The target is an HTH cro/C1-type domain-containing protein from a termite gut metagenome.

Target sequence: MKKGKKEIDLYISNVMTKKRLERGWTQTQIALYMGVSVVFINAVQNRNKPDHLNVYHINLLAEIFNCSPREFLPETPILEK

Starting nanobody, numbered sequentially rather than by an antibody scheme: QVQLQESGGGLVQAGGSLRLSCAASGRTSNILAMAWFRQTPGKEREFVAAIAWRNGNTLYADSVKGRLTISRGNAKNTVSLQMNVLKPDDTAVYYCAAEDKSYNPPFSYWGQGTQVTVSS

Co-folded model of the target and the binder:
């Protein structure tokens, strides 16, 4: 049983982090806007935890950041190491 | 492109209550959140409370939890700050602020501020 985060899920979380930082938002602000806990935001960014942003979260983040949901996905598949 | 107008400040005795209001006008369709900050002379602005527009979730500074309540007003694009059990330490200029979806710095829109003074 894998305990860590898959590479594609980490990629998506990194996009969220980049867009948050570009706006100067704290983790607490993004959690408030999404309606999730700060604990969840921290967990999805932690490579050692299996927590991840799902498709619903990606769609919600696209609305919050006023961008296409496509911006959260890589142009080509990410293979597991 | 968003204008904010605070009201409701004034002088109140310790233990008393006050209700601040803030109305937003202009291009308000992209508002993500509205918030209250406060500032005393010689100090940096301090976050007080915020409310997210989409879901109504609220966030409070630890120093005000249980005493101050942010809510949306009945009028379109308004927020209120109900301030109960006020302390002299709550004396400050209170600013309304707004965060929008555009690619701007956080809380790009600010009101002029309203003075709250709490006497001992």
């Amino acid at each position: 049983m894998k305990k860590g985060k898959k590479e594609i899920d980490l990629y998506i979380s990194n996009v969220m982090t980049k867009k948050r930082l570009e706006r100067g938002w704290t983790q607490t602000q993004i959690a408030l806007y999404m309606g999730v806990s700060v604990v969840f935001i921290n967990a999805v960014q932690n490579r050692n935890k299996p927590d991840h942003l799902n498709v619903y979260h990606i769609n919600l983040l696209a609305e919050i950041f006023n961008c296409s949901p496509r911006e959260f996905l890589p142009e080509t598949p990410i293979l597991e190491k | 492109q968003v204008q904010l107008q605070e009201s409701g400040g004034g002088l109140v005795q310790a233990g008393g209550s006050l209700r601040l209001s803030c109305a937003a006008s202009g291009r308000t369709s992209n508002i993500l959140a509205m918030a209250w900050f406060r500032q005393t002379p010689g100090k940096e602005r301090e976050f007080v409370a915020a409310i997210a527009w989409r879901n109504g979730n609220t966030l409070y500074a630890d120093s005000v939890k249980g005493r101050l309540t942010i809510s949306r007003g009945n009028a379109k694009n308004t927020v209120s700050l109900q301030m109960n059990v006020l302390k002299p330490d709550d004396t400050a200029v209170y600013y309304c602020a707004a965060e929008d979806k555009s690619y701007n710095p956080p809380f790009s829109y600010w009101g002029q501020g309203t003075q709250v003074t709490v006497s001992s």

All structures and binding effects here are computed rather than measured, and may be mistaken.

Problem: Does p.Ala33Leu + p.Leu59Ser + p.Tyr103Arg give the target a stronger predicted partner than the starting nanobody?

Solution: No, a weaker one. The mutations fall in the binding loops CDR1, CDR2 and CDR3, respectively. Neither nanobody can be placed reliably on the target, so contacts cannot explain the drop. The starting design remains the parent, the best so far and the base for the next mutant.

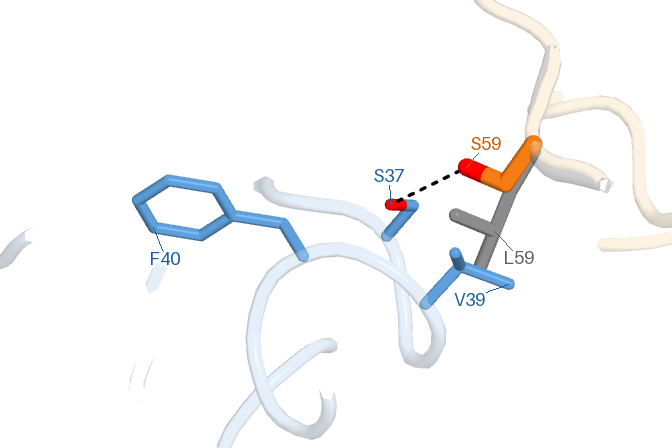
Binder p.Leu59Ser near target Ser37, Val39 and Phe40, with the old binder overlaid on the new pose, the old side chain gray, the new one orange and target residues blue. The close-ups each come from a single predicted structure, whose polar contacts are dashed; the text follows the consensus of the predictions, so the two can differ.

Problem: Is p.Leu32Phe + p.Thr58Val + p.Tyr103Ser a good or bad idea for modelled binding?

Solution: A bad idea; predicted binding drops. CDR1 gains an aromatic ring, CDR2 loses a hydroxyl and CDR3 loses a ring, but there is still no dependable pose to show which matters.

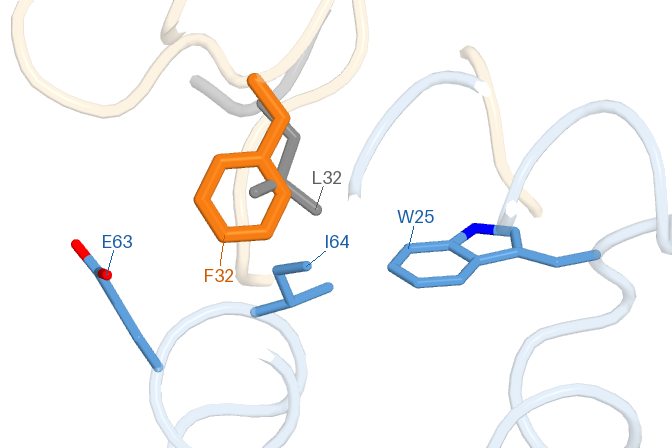
Binder p.Leu32Phe beside target Trp25, Glu63 and Ile64.

Problem: Is predicted binding increased, decreased or unchanged by p.Asn57Arg?

Solution: Increased, and this mutant becomes the parent. The nanobody now takes a well-defined position, with Arg57 in CDR2 lying against target Leu32, Gly35 and Val36 and hydrogen bonding to the Gly35 backbone. Arginine's length probably lets it reach a target loop that asparagine cannot engage as well.

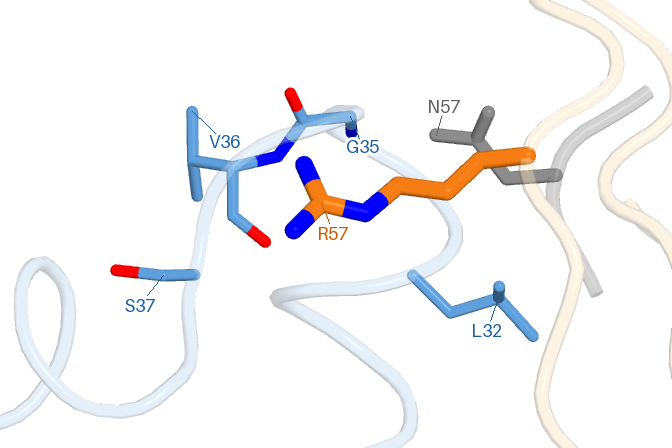
Binder p.Asn57Arg with target Leu32, Gly35, Val36 and Ser37.

Problem: True or false: with p.Lys101Arg, the nanobody is expected to bind less well than the parent?

Solution: False; it is predicted to bind about as well. Either CDR3 residue hydrogen bonds through its backbone to target Arg23. Arginine gives up lysine's salt bridge to target Glu63 but rests against Ile64 and Asn66, apparently an even trade. The parent keeps lysine.

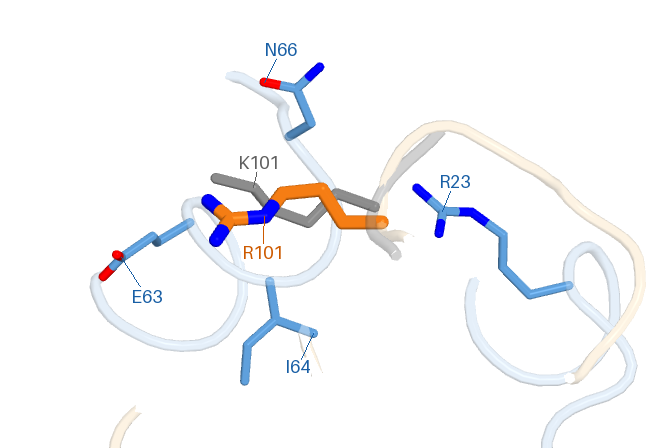
Binder p.Lys101Arg with target Arg23, Glu63, Ile64 and Asn66.

Problem: Does p.Arg54Phe make a stronger predicted partner for the target?

Solution: No, a far weaker one. In the parent, Arg54 of CDR2 hydrogen bonds to the backbone of target Met34 and leans on Leu60. Phenylalanine offers a hydrophobic surface but no side-chain hydrogen bond donor, which may be why the mutant has no reliable pose.

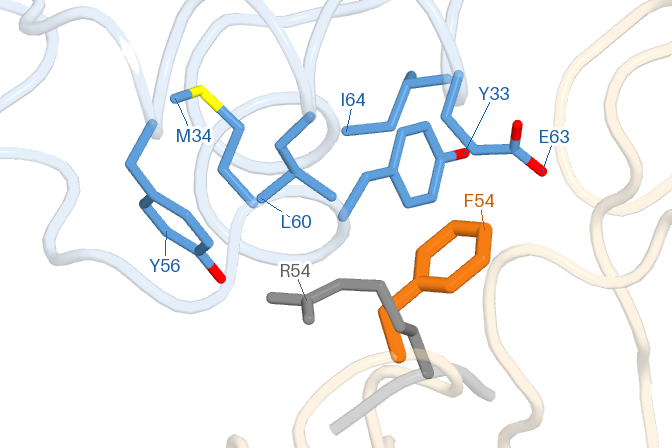
Binder p.Arg54Phe among target Tyr33, Met34, Tyr56 and Leu60.

Problem: Good idea or bad for modelled binding: p.Leu32Ile + p.Asn55Ser + p.Tyr103Phe?

Solution: Bad; predicted binding falls sharply, and the placement becomes uncertain. The parent's Leu32, in CDR1, nestles among target Trp25, Tyr33 and Ile64. Its Asn55 grazes target residues 32 to 35, and its Tyr103 lies against target Arg23. Isoleucine's different branching might spoil the hydrophobic fit, though any of these modest changes could contribute.

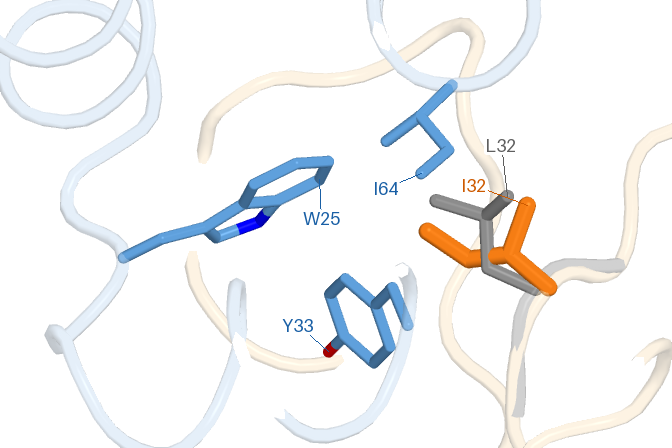
Binder p.Leu32Ile, overlaid on the parent's pose, with target Trp25, Tyr33 and Ile64.

Problem: Does p.Arg54His leave computed affinity increased, decreased or unchanged?

Solution: Greatly decreased, with no dependable pose. Histidine can donate a hydrogen bond, but it is shorter than arginine and mostly uncharged. Together with the phenylalanine result, this suggests that the site by target Met34 and Leu60 calls for arginine's reach, its charge or both.

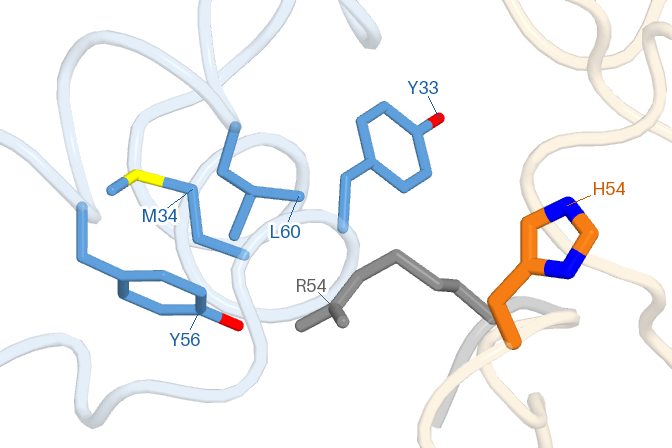
Binder p.Arg54His with target Tyr33, Met34, Tyr56 and Leu60.

Problem: True or false: p.Leu32Tyr + p.Tyr103Leu falls short of the parent in predicted binding?

Solution: True, by a wide margin, and the mutant cannot be placed with confidence. Tyrosine may be too bulky for leucine's spot against target Trp25, Tyr33 and Ile64. The binder also loses the ring that meets target Arg23, so the blame cannot be assigned.

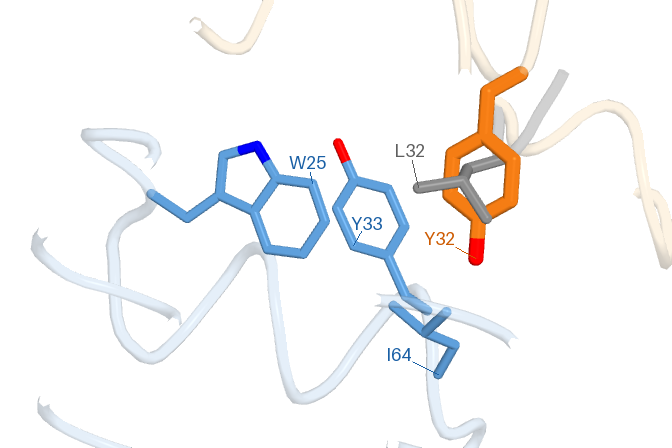
Binder p.Leu32Tyr beside target Trp25, Tyr33 and Ile64.

Problem: Is the target expected to find a stronger partner in p.Arg57Val + p.Lys101Asp?

Solution: No, a much weaker one is predicted, with no clear pose. Valine cannot reproduce the side-chain hydrogen bond from binder Arg57 to target Gly35. Aspartate puts a negative charge where lysine pairs with target Glu63, plausibly turning attraction into repulsion. Either could account for the loss.

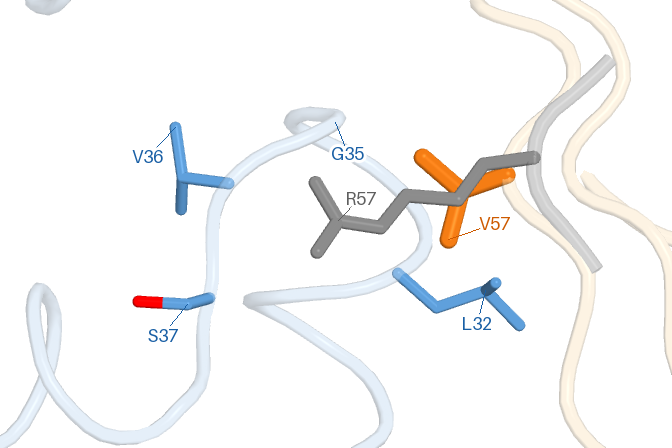
Binder p.Arg57Val, overlaid on the parent's pose, with target Leu32, Gly35, Val36 and Ser37.

Problem: How about p.Asn55Ser + p.Ser102Thr + p.Tyr103Phe, good or bad for modelled binding?

Solution: Bad; predicted affinity drops steeply and the pose is unresolved. In the parent, Asn55 only skims the target around Tyr33, Ser102 brushes target Arg23, and Tyr103 rests on that same arginine. Such contacts do not readily explain so large a response to conservative mutations.

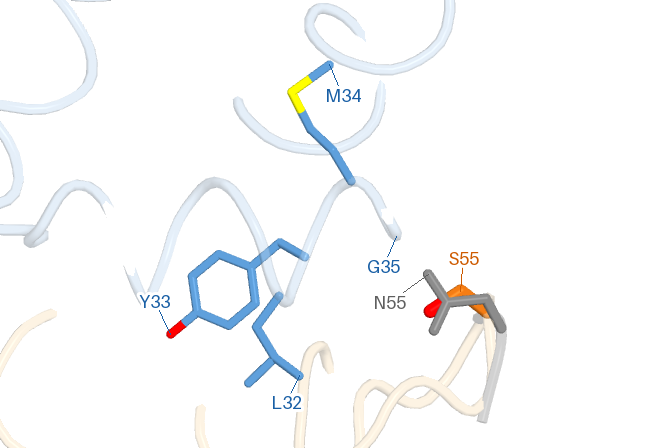
Binder p.Asn55Ser near target Leu32, Tyr33, Met34 and Gly35.

Problem: How would you classify predicted binding after p.Pro106Leu: increased, decreased or unchanged?

Solution: Decreased, severely. The parent's Pro106 sits against target Gly24 and Trp25, while the mutant finds no convincing position. Proline's ring restricts the backbone as well as offering a compact surface, so leucine may disturb both the local fit and the shape of CDR3.

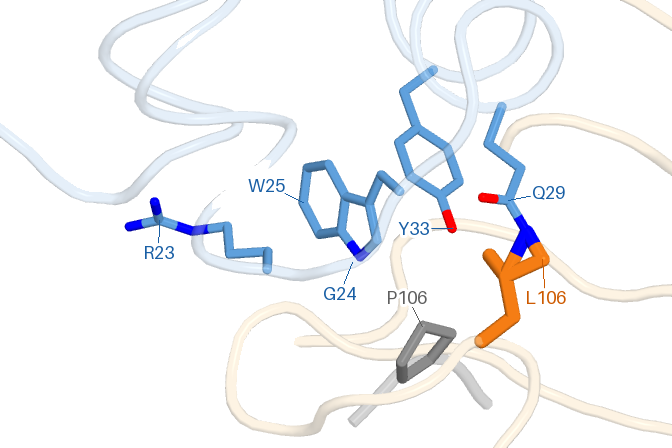
Binder p.Pro106Leu with target Arg23, Gly24, Trp25, Gln29 and Tyr33.

Problem: True or false: p.Leu32Tyr + p.Ala33Gly + p.Ala52Gly lowers computed affinity relative to the parent?

Solution: True, it is far lower, and no trustworthy pose emerges. Besides replacing binder Leu32 again, this mutant removes the methyl groups that Ala33 sets against target Tyr33 and Ala52 against target Leu32. The glycines could leave gaps and loosen both loops, though their effect is not isolated.

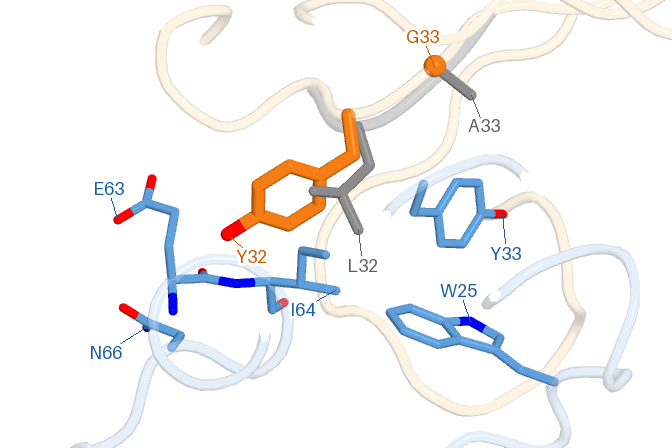
Binder p.Leu32Tyr + p.Ala33Gly, overlaid on the parent's pose, near target Trp25, Tyr33 and Ile64.

Problem: Does p.Ala52Ile + p.Thr58Leu offer the target a stronger predicted partner?

Solution: No, a far weaker one, of uncertain placement. Both CDR2 positions face target Leu32 in the parent, Ala52 closely and Thr58 only lightly. Larger hydrophobic side chains might seem a natural match for a leucine, but there may be no room for one or both.

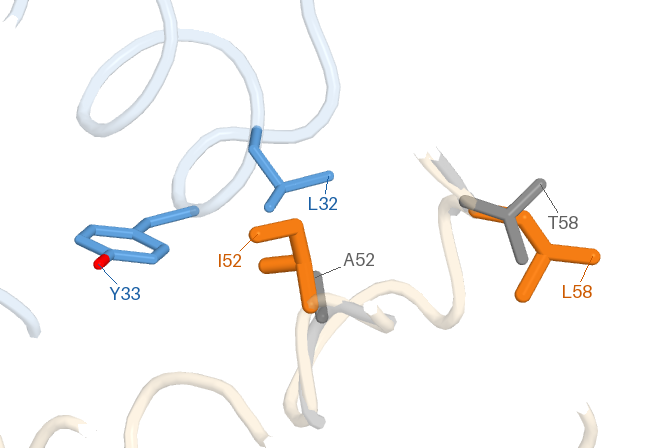
Binder p.Ala52Ile + p.Thr58Leu, overlaid on the parent's pose, with target Leu32 and Tyr33.

Problem: Is p.Ile31Leu + p.Lys101Arg + p.Tyr103Arg a good or bad idea for modelled binding?

Solution: Neither, really; predicted binding holds steady and the parent stays. Binder position 31 makes no lasting contact either way. Arg101 replaces the salt bridge to target Glu63 with a hydrogen bond to its backbone and meets Asn66, while Arg103 touches target Arg23 more lightly than tyrosine does. The ring at 103 appears dispensable here.

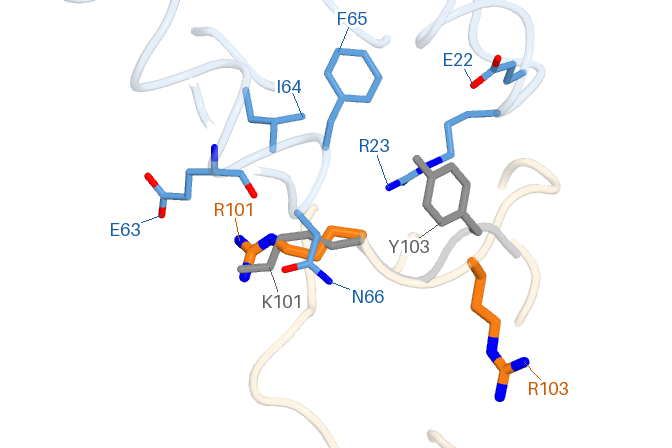
Binder p.Lys101Arg + p.Tyr103Arg near target Glu22, Arg23, Glu63 and Asn66.

Problem: With p.Ala52Ser + p.Lys101Arg + p.Pro105Ser, is expected binding increased, decreased or unchanged?

Solution: Greatly increased, and all three mutations pass into the new parent. Ser52 keeps alanine's contact with target Leu32. Arg101 retains the backbone bond to target Arg23 and, in place of lysine's salt bridge, bonds to the Glu63 backbone while lying along Glu63 and Asn66. Ser105 grazes target Arg23, where proline has no regular contact.

Elsewhere, binder Leu59 settles against target Leu32 and Tyr103 gains a backbone hydrogen bond to target Arg23, while Pro106 leaves target Gly24 and Trp25. Removing a proline may let CDR3 rearrange. Since p.Lys101Arg alone is neutral, the gain probably needs at least one serine.

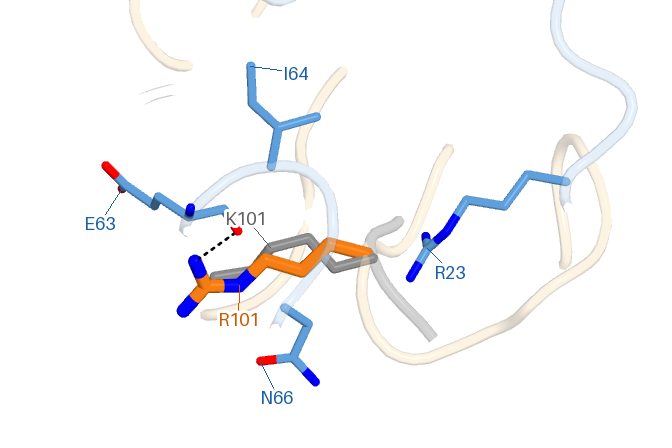
Binder p.Lys101Arg beside target Arg23, Glu63, Ile64 and Asn66.

Problem: True or false: with p.Asn55Ser + p.Thr58Leu, predicted binding is weaker than the parent's?

Solution: True, much weaker. In this parent, Asn55 hydrogen bonds to the backbones of target Leu32 and Tyr33, whereas the shorter serine merely brushes Leu32 and Gly35. Binder position 58 stays marginal. Around target Leu32, binder Ser52 gains a hydrogen bond and Arg57 a contact, while Leu59 loses its hold. The missing asparagine bonds are a plausible cause, although neither mutation is tested alone.

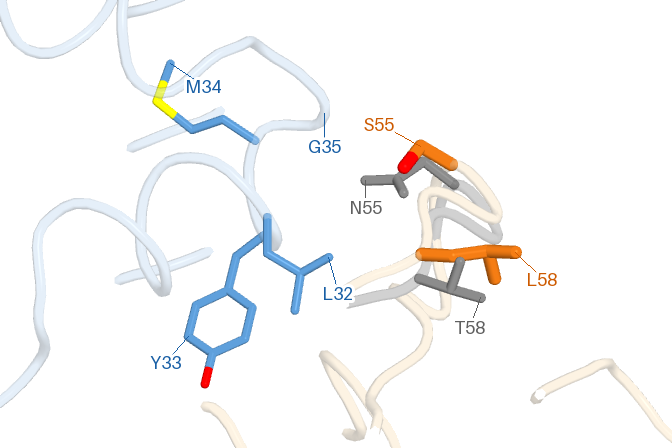
Binder p.Asn55Ser + p.Thr58Leu with target Leu32, Tyr33, Met34 and Gly35.

Problem: Does the target get a stronger predicted partner from p.Ala50Gly + p.Leu59Phe + p.Asp100Thr?

Solution: No, a far weaker one, and the pose shifts. Binder Leu59 rests on target Thr28 and Leu32, whereas Phe59 meets Ala31, Leu32, Val36 and Val38. Binder position 50 still skims target Leu32, and position 100 loses its faint touch on target Arg23.

Binder Ala33, Phe47 and Arg54 gain contacts with target Leu32, Thr28 and Tyr56, respectively. But binder Leu32 leaves target Trp25, Arg54 loses a salt bridge to target Glu63, and Asn55 loses its bond to target Leu32. The bigger ring may pull the nanobody away from better interactions, though the other mutations could share responsibility.

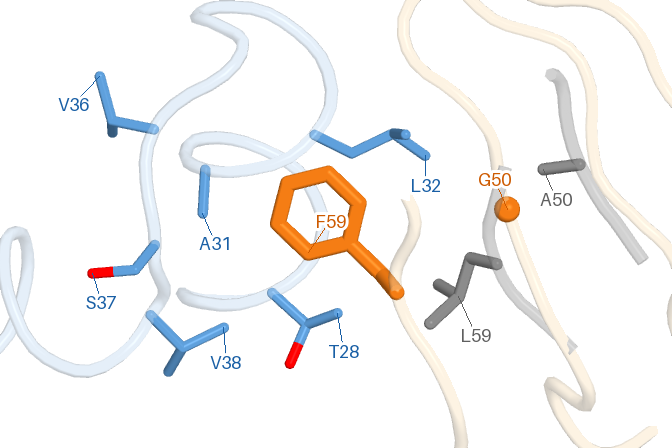
Binder p.Leu59Phe + p.Ala50Gly near target Thr28, Ala31, Leu32, Val36 and Val38.

Problem: Good idea or bad for modelled binding: p.Trp53Leu + p.Tyr103Arg?

Solution: Good; predicted affinity rises, and this mutant becomes the parent. Neither residue at CDR2 position 53 consistently contacts the target. Arg103 keeps the hydrogen bond to target Arg23, which runs through the binder's backbone and so can survive a side-chain swap. Binder Pro106 regains contact with target Gly24, but the contacts otherwise leave the gain unexplained.

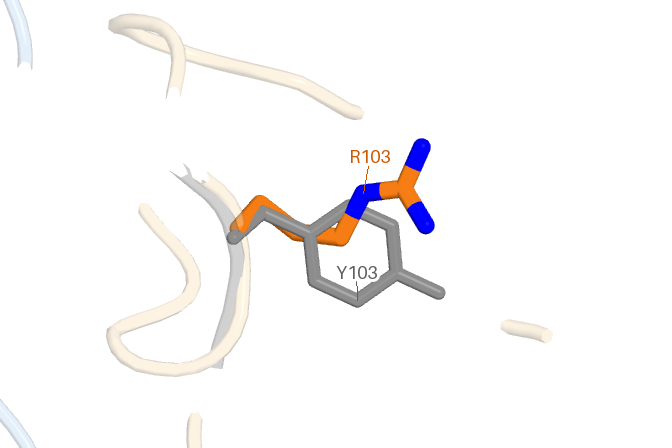
Binder p.Tyr103Arg, with no target residue near enough to be drawn.

Problem: Is computed binding increased, decreased or unchanged by p.Leu32Asn + p.Arg54Gly?

Solution: Heavily decreased, with no reliable pose, so the parent stands. Asparagine brings a polar amide to the hydrophobic patch of target Trp25, Tyr33 and Ile64. Glycine deletes the side chain that bonds to the backbones of target Tyr33 and Met34 and leans on Leu60. Both probably hurt.

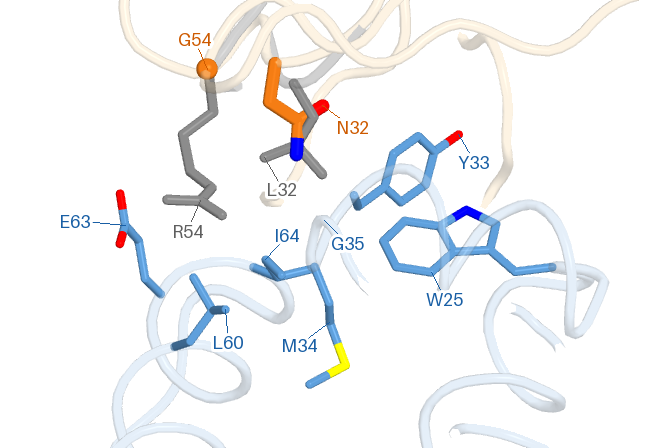
Binder p.Leu32Asn + p.Arg54Gly, overlaid on the parent's pose, near target Trp25, Tyr33, Met34, Leu60 and Ile64.

The best design overall is p.Ala52Ser + p.Trp53Leu + p.Asn57Arg + p.Lys101Arg + p.Tyr103Arg + p.Pro105Ser. It has a confidently modelled interface and is predicted to bind far better than the starting nanobody.

Final sequence: QVQLQESGGGLVQAGGSLRLSCAASGRTSNILAMAWFRQTPGKEREFVAAISLRNGRTLYADSVKGRLTISRGNAKNTVSLQMNVLKPDDTAVYYCAAEDRSRNSPFSYWGQGTQVTVSS

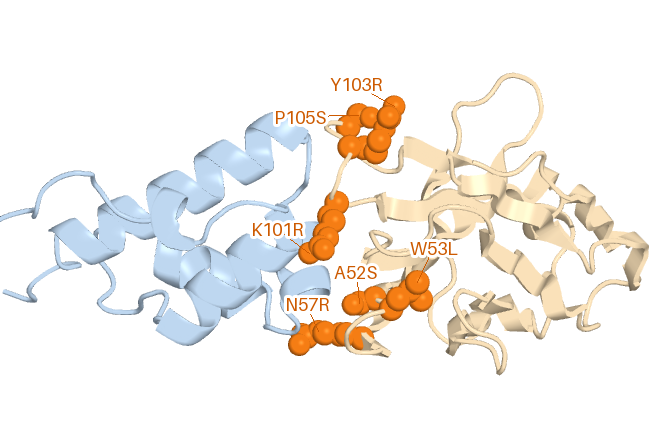
The whole final complex, with the target pale blue, the binder pale orange and side chains that differ from the start as orange spheres.

For this target, the predictions favor a snug hydrophobic center bordered by hydrogen bonds to the target's backbone. Binder Leu32 covers target Trp25, Tyr33 and Ile64, with the small Ala33 alongside, and binder Glu99, never mutated, hydrogen bonds to target Trp25, Gln29 and Tyr33. A small residue at binder position 52 suits target Leu32, and leucine at 59 fits against target Thr28.

In CDR2, they favor hydrogen bond donors with enough reach: Arg54, Asn55 and Arg57 together engage the target backbone from Leu32 to Gly35, and single mutations support both arginines. In CDR3, they favor a long, positive side chain at 101 near target Glu63, backbone bonds from 101 and 103 to target Arg23, and proline at 106.

The clearest things to avoid are an aromatic ring at binder position 54 and leucine at 106. On the less direct evidence of combined mutations, the predictions also disfavor replacing binder Leu32, shortening Asn55, adding bulk at 52, 58 or 59, putting glycine at contact positions, and placing a negative charge at 101.